Client: The target is a YgjP-like metallopeptidase domain-containing protein from Ferrovum sp., and the site of interest is a largely helical surface with adjoining loops.

Its sequence, possibly a single domain, is: MRLSLDSGPTRLEGEVLYLNPGRGDITVALQRWYQAQALPFFLPRVAHYAGQLGVPLPAVALSNARRRWGSCHARGMIRLNWRLLKASLAEMDYVIAHEVAHLRHMNHGPTFRETLQCLYPNHAEAHRTLRERGFLYHAF

The binder is a nanobody that starts as: QVQLQESGGGLVQAGGSLRLSCAASGSISSNNSMTWYRQAPGKQREWVATMHVKDRTIYASSVEGRFTLSRDNAKNTVYLQMNSLKPEDTAVYYCNLLLNGKDYWGQGTQVTVSS

In silico complex, binder last:
Amino acid sequence: MRLSLDSGPTRLEGEVLYLNPGRGDITVALQRWYQAQALPFFLPRVAHYAGQLGVPLPAVALSNARRRWGSCHARGMIRLNWRLLKASLAEMDYVIAHEVAHLRHMNHGPTFRETLQCLYPNHAEAHRTLRERGFLYHAF
Amino acid sequence: QVQLQESGGGLVQAGGSLRLSCAASGSISSNNSMTWYRQAPGKQREWVATMHVKDRTIYASSVEGRFTLSRDNAKNTVYLQMNSLKPEDTAVYYCNLLLNGKDYWGQGTQVTVSS
Repeated sequence: MRLSLDSGPTRLEGEVLYLNPGRGDITVALQRWYQAQALPFFLPRVAHYAGQLGVPLPAVALSNARRRWGSCHARGMIRLNWRLLKASLAEMDYVIAHEVAHLRHMNHGPTFRETLQCLYPNHAEAHRTLRERGFLYHAF
Repeated sequence: QVQLQESGGGLVQAGGSLRLSCAASGSISSNNSMTWYRQAPGKQREWVATMHVKDRTIYASSVEGRFTLSRDNAKNTVYLQMNSLKPEDTAVYYCNLLLNGKDYWGQGTQVTVSS
């Protein structure tokens, strides 16, 4: 994705983000845009994996955590790092499927791994690439 | 392979109603999600509403209370009932099926709301 400064509405057209920071910091404006896109983009994918698992649709919130991509609270709330929008779709789906699997299994035992395998068969490859590239996505 | 066909678009006056359909053909597992997106000229595609197979629904805030999803499982069809339409609802509406980690897209149906 290429960044272009613009005076019109902030929009993504093809691979170019036309960002209107107004009089503000470009980095802050870019972060606000990512955060505004994140939840609407994540929700349909959470709904998909929750439906595949046969569980109720969980509450979903964004996270700004520096040390994790997602979490699942024991009461069933899922938090997803807004920086996942910078990751590949495969990496994003891995994190979402991983947190959805926690709605049934809070630990990473055999039943969790079986569930994750069913939800997202390519989870091992996506996990590996996310570990290798994650520092790039945290650059801001 | 799964194919999606949207229908029910058209021209309508502000305050009016339309009902969109998204029909899926081919073999579909019972565990799927169908999502409506829309794209107005010069704007990025935006999420409208999602339904998963258990009839759980989520709506974008801009349409909540005005749009309603429903489904006919026998026909593999999801409906979007659009009421109290506004000129800003004018867009091409796309159906998406997320199935086994893959996205399937329809060709879109035009909705035009005149003032």

Consultant: Everything I say about structures and binding comes from computation, and none of it from measurement. Numbering runs sequentially along each chain, with no antibody scheme. The starting nanobody has no reliably predicted placement on the target.

Client: The first trial puts arginine in place of Gly101, in the binder's CDR3 loop, with no contacts to go on. Would it tighten or loosen the grip?

Consultant: Loosen it, by prediction. The placement stays uncertain, so no contact explains why. The starting design remains the parent, the best design so far.

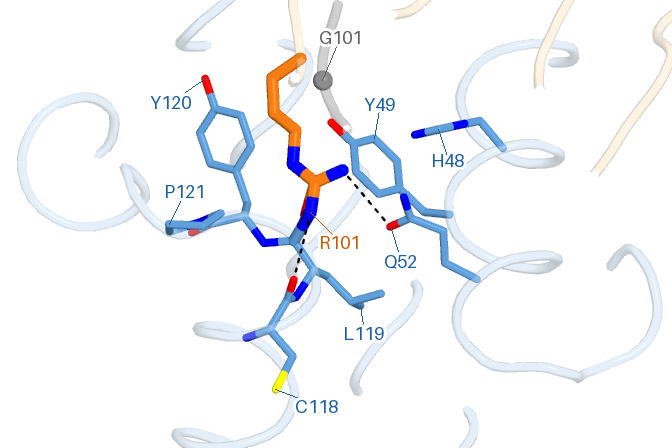
Arginine in place of Gly101, with the old residue gray, the new one orange and target residues blue, including His48, Tyr49 and Tyr120. In every panel, a dashed line is a polar contact in that particular model; the text counts only contacts that most of the models share.

Client: Leu98, also in CDR3, has no defined partner either. Does the variant with methionine in its place lose affinity?

Consultant: No, it gains predicted affinity and becomes the parent. The binder now settles with Met98 against the target's Arg45, His48 and Tyr49. A flexible, unbranched side chain may fit between these helix residues better than branched leucine.

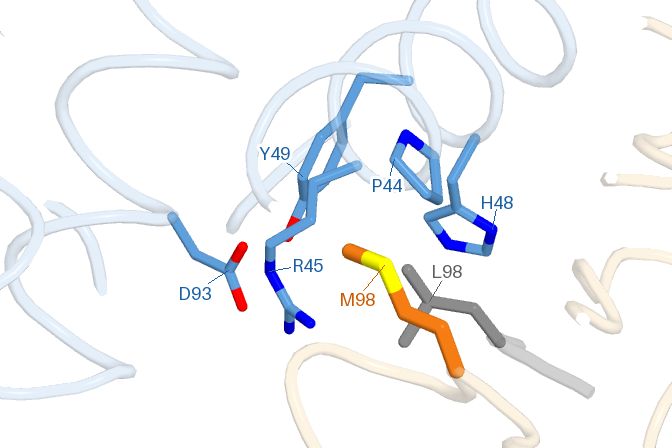
Methionine in place of Leu98, with target residues including Arg45, His48 and Tyr49.

Client: Val53 in CDR2 rests on target Gln52, while Asp103 in CDR3 forms a salt bridge with target Arg45 and touches Leu89. Do glycine in place of Val53 and glutamate in place of Asp103 together give better affinity than the parent has?

Consultant: No, far poorer predicted affinity, and no dependable pose. Glycine removes a packing side chain and glutamate moves the charge outward, but either mutation could be responsible.

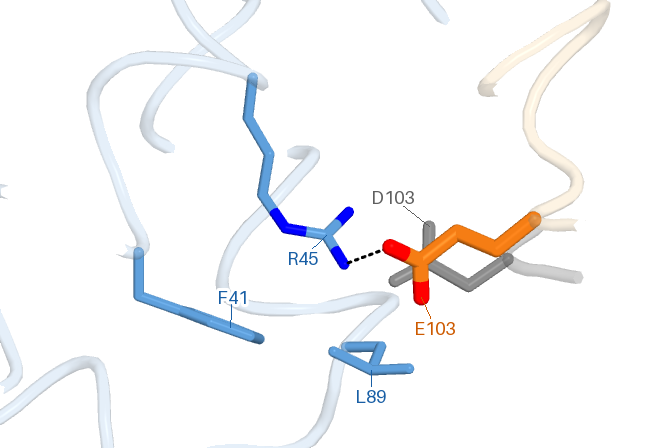
Glutamate in place of Asp103, with target Phe41, Arg45 and Leu89.

Client: How is the favorability of binding affected by leucine alone in place of Val53, beside target Gln52?

Consultant: It is predicted to go down, and the placement becomes uncertain. Leucine is also hydrophobic but reaches farther, so this spot may prefer valine's compact shape.

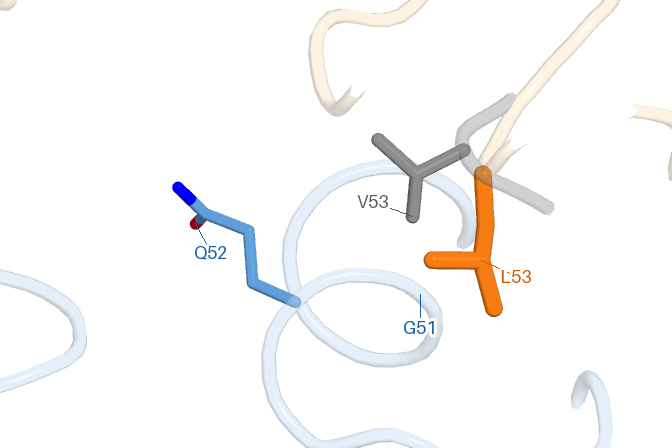
Leucine in place of Val53, laid onto the parent's pose, with target Gly51 and Gln52.

Client: Asn100 in CDR3 only grazes target His48. Weaker or stronger: the binder with phenylalanine in its place?

Consultant: Far weaker in the model, with no settled pose. So light a contact hardly explains that, though the loop may not accommodate a bulky ring.

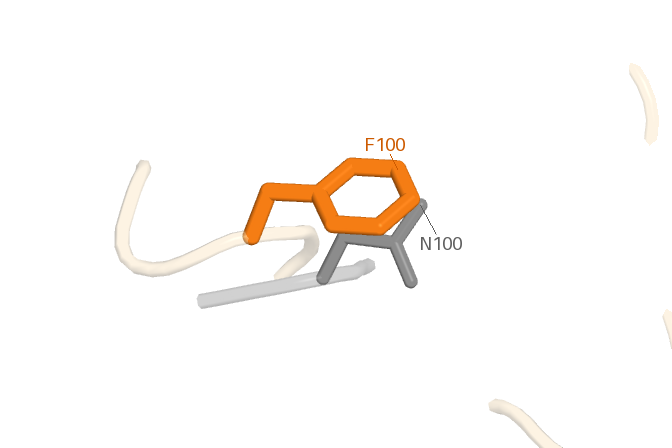
Phenylalanine in place of Asn100, laid onto the parent's pose, with no target residue near enough to draw.

Client: Ser33 in CDR1 lies against target His48 and hydrogen-bonds to it. Would threonine in its place tighten or loosen the grip?

Consultant: Tighten it, the prediction says, so Thr33 joins Met98 in the parent. Both interactions with His48 persist. Threonine keeps the hydroxyl, and its extra methyl may hold that group in position or improve the fit.

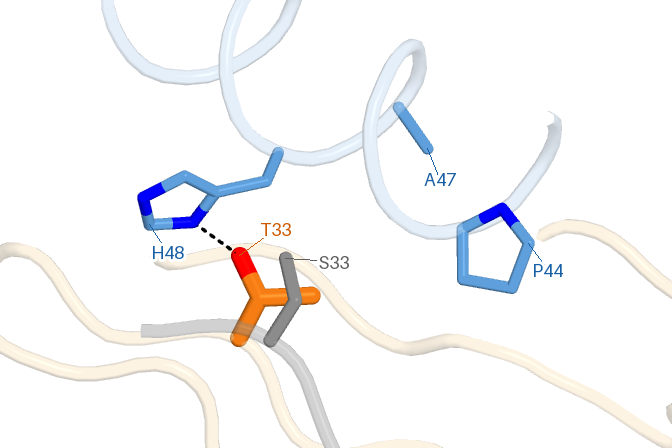
Threonine in place of Ser33, with target Pro44, Ala47 and His48.

Client: Asp103 still pairs with target Arg45. Does the variant with asparagine in its place lose affinity?

Consultant: Yes, a great deal of predicted affinity is lost, along with any reliable pose. Asparagine is about the same size but neutral, which suggests that the charge facing Arg45 matters.

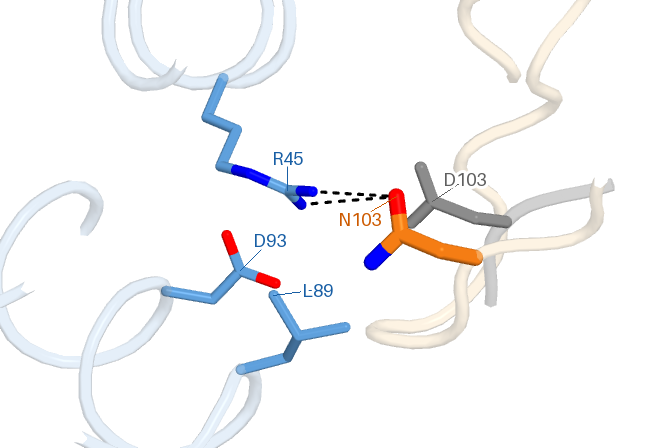
Asparagine in place of Asp103, with target Arg45, Leu89 and Asp93.

Client: Thr35 in CDR1 sits against target Pro44. Does phenylalanine in its place give better affinity than the parent has?

Consultant: No, much poorer computed affinity, and the binder has no clear placement. The ring probably needs more room than this close approach to the helix allows.

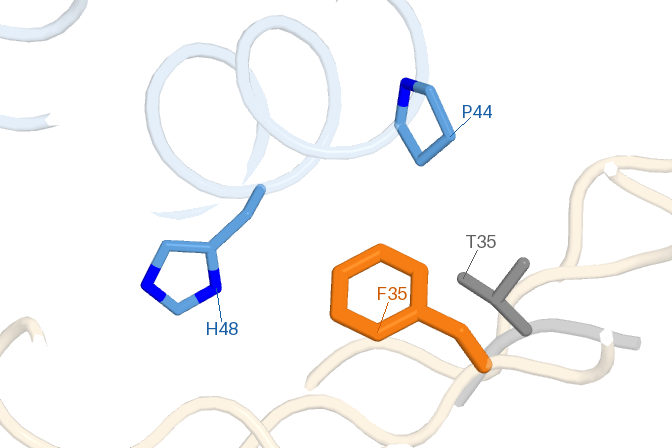
Phenylalanine in place of Thr35, with target Pro44 and His48.

Client: Ile58 in CDR2 leans on Leu57, in a target loop. How does glutamate in place of Ile58 affect the favorability of binding?

Consultant: It drops sharply in the prediction, leaving no trustworthy pose. Burying a charge against a hydrophobic patch likely costs hydration without offering a partner in return.

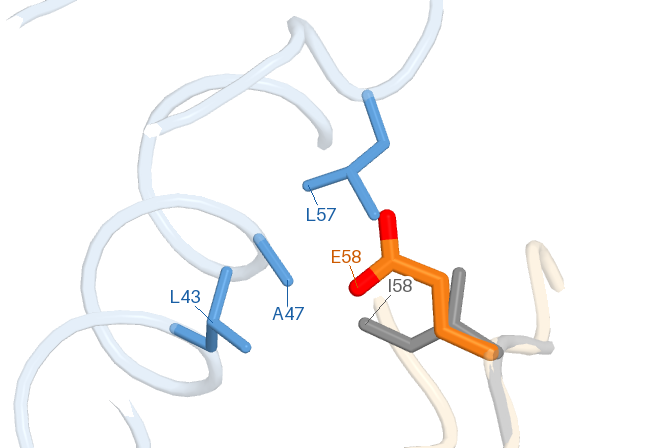
Glutamate in place of Ile58, laid onto the parent's pose, with target Leu43, Ala47 and Leu57.

Client: Asn31 in CDR1 just brushes target Gln52. Weaker or stronger with aspartate in its place?

Consultant: Neither, as modelled, so the parent keeps Asn31. Aspartate makes fuller contact with Gln52, but that neutral partner seems to accept either small polar residue.

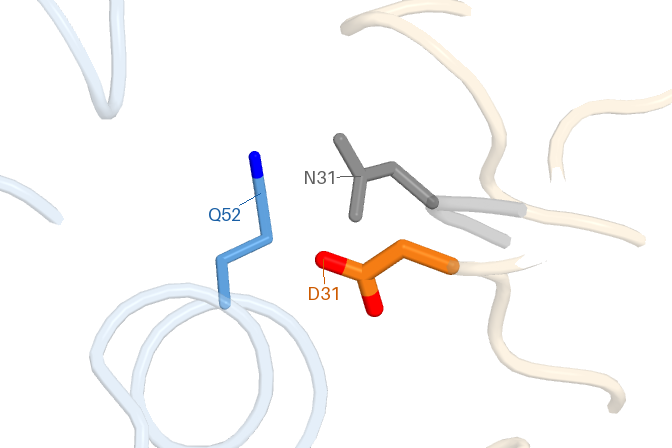
Aspartate in place of Asn31, with target Gln52.

Client: Gly101 has no consistent contact with the target. Would aspartate in its place tighten or loosen the grip?

Consultant: It is expected to tighten it, and Asp101 is carried forward. It finds no steady partner either, so contacts don't explain the gain. A less flexible loop or the added negative charge might contribute.

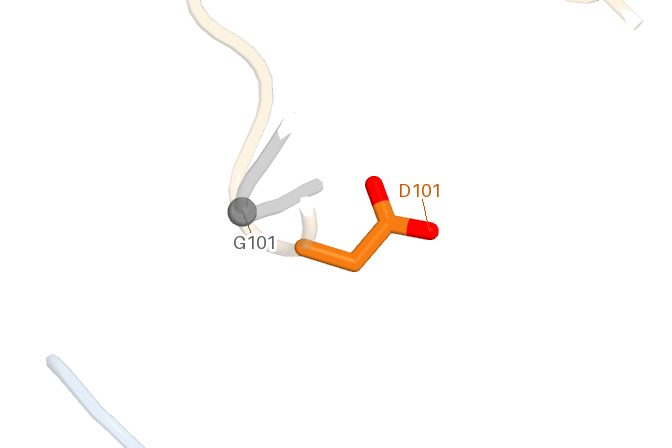
Aspartate in place of Gly101, with no target residue near enough to draw.

Client: Back to Thr35, on target Pro44. Does the variant with serine in its place lose affinity?

Consultant: Yes, the predicted loss is large. Serine keeps the hydroxyl but lacks the methyl, and scarcely reaches Pro44. Since phenylalanine also fares badly, this position appears to need a close match in size.

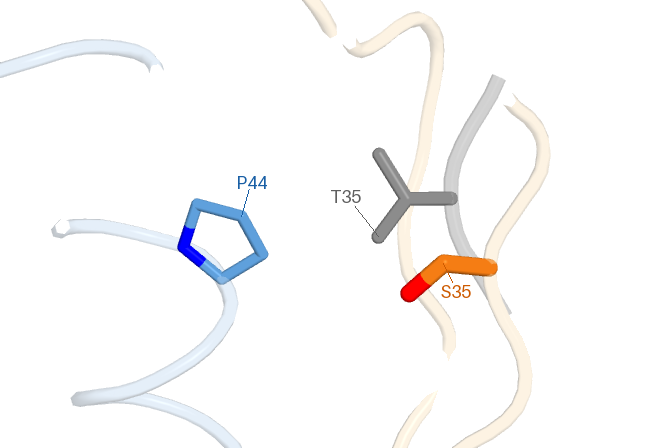
Serine in place of Thr35, with target Pro44.

Client: His52 in CDR2 touches target Ala47 and hydrogen-bonds to its backbone, while Asp101 has no regular partner. Do threonine in place of His52 and valine in place of Asp101 improve on the parent's affinity?

Consultant: Yes, predicted affinity is better, and both enter the parent. Val101 nestles against target Tyr49 and Tyr120, while Thr52 only skims Ala47, His48 and Gly51. Packing is lost between binder Gln44 and target Gln37, and between binder Ile58 and target Leu57. The new hydrophobic contact with the tyrosines may outweigh those losses, but neither mutation can be credited alone.

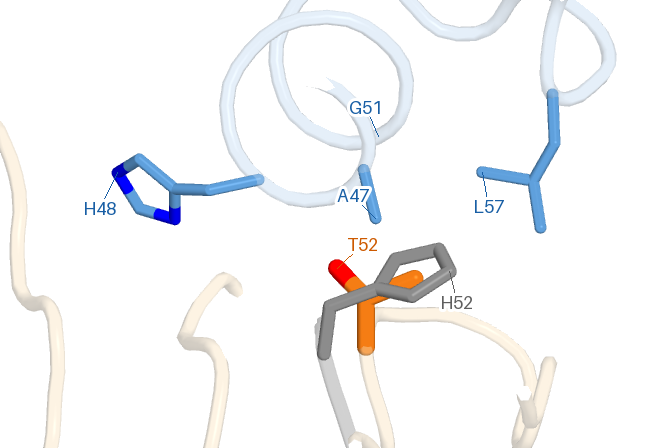
Threonine in place of His52, with target Ala47, His48, Gly51 and Leu57.

Client: Thr52 has those light contacts, and the backbone of Asn100 now hydrogen-bonds to target His48. How is binding affected by tyrosine in place of Thr52 plus glycine in place of Asn100?

Consultant: Its computed favorability is about the same, so the parent stays. Tyr52 rests on target Ala47, Met98 regains contact with Tyr49, and Gly100 keeps the backbone bond, which needs no side chain. However, binder Gln44 loses hydrogen bonds to target Trp33 and Gln37, and binder Arg56 loses its bond to Val55. The gains and losses may cancel.

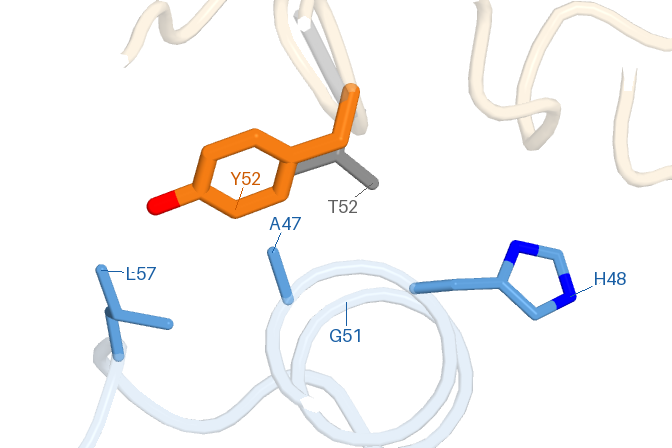
Tyrosine in place of Thr52, with target Ala47, His48, Gly51 and Leu57.

Client: In the parent, Arg56 in CDR2 bonds to the backbone of target Val55 and lies along Leu57. Weaker or stronger with leucine in place of Arg56?

Consultant: Neither, by prediction, and Arg56 is retained. Leucine gives up the hydrogen bond and only brushes Leu57, so these loop contacts probably contribute little.

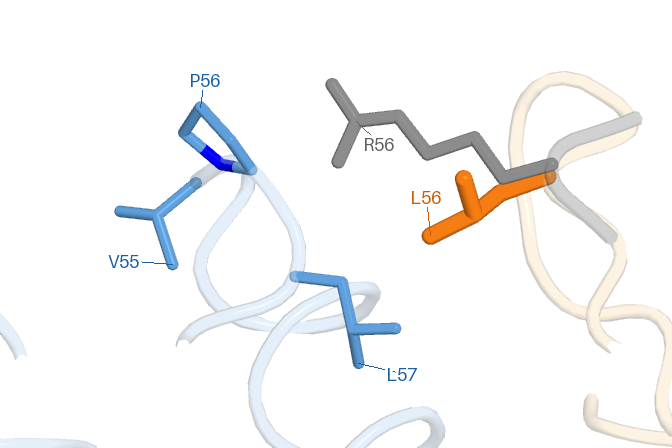
Leucine in place of Arg56, with target Val55, Pro56 and Leu57.

Client: Met98 presses against target Arg45 and His48. Would valine in its place tighten or loosen the grip?

Consultant: Loosen it, in the model, so methionine stays. Valine touches His48 but no longer Arg45. Elsewhere, binder Tyr37 gains a hydrogen bond to the backbone of target Pro40, Ile58 regains target Leu57, and Asn100 exchanges its backbone bond to His48 for a side-chain one. Binder Gln44 stops packing against Trp33, and Asp103 is no longer near the like charge of target Asp93. Those shifts blur the cause, but both valine and leucine may lack methionine's reach.

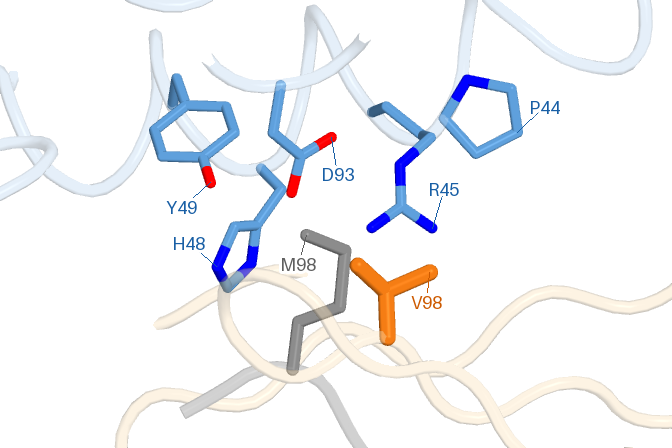
Valine in place of Met98, with target residues including Arg45, His48 and Tyr49.

Client: Which design comes out best overall?

Consultant: The one carrying Thr33, Thr52, Met98 and Val101. It is predicted to bind far better than the start, with a confidently modelled interface.

Its sequence is: QVQLQESGGGLVQAGGSLRLSCAASGSISSNNTMTWYRQAPGKQREWVATMTVKDRTIYASSVEGRFTLSRDNAKNTVYLQMNSLKPEDTAVYYCNLMLNVKDYWGQGTQVTVSS

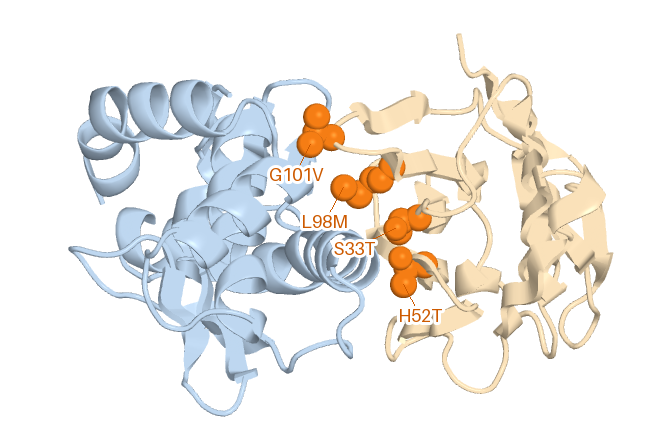
The whole final complex, with the target pale blue, the binder pale orange and side chains that differ from the start as orange spheres.

Client: So what does this target want from a binder?

Consultant: The predictions favor a close fit along the target helix from Pro40 to Gln52. Target His48 is central, taking hydrogen bonds from binder Thr33 and the backbone of Asn100. Around it, they favor long, flexible methionine at binder position 98, threonine at 35 against target Pro44, and aspartate at 103 pairing with Arg45, despite nearby Asp93.

Hydrophobic binder residues extend the modelled interface: Val53 meets target Gly51, Ile58 meets Leu43, and framework Trp47 covers Pro40, Leu43 and Pro44. Valine at 101, against the target's tyrosines, is favored in combination with Thr52. Binder positions 31 and 56 look more tolerant.

The predictions argue against bulky rings at 35 or 100, trimming 35 to serine, leucine at 53, leucine or valine at 98, a negative charge at 58, and losing the charge at 103. Arginine at 101 also looks unhelpful, though that comes from a design with no settled pose.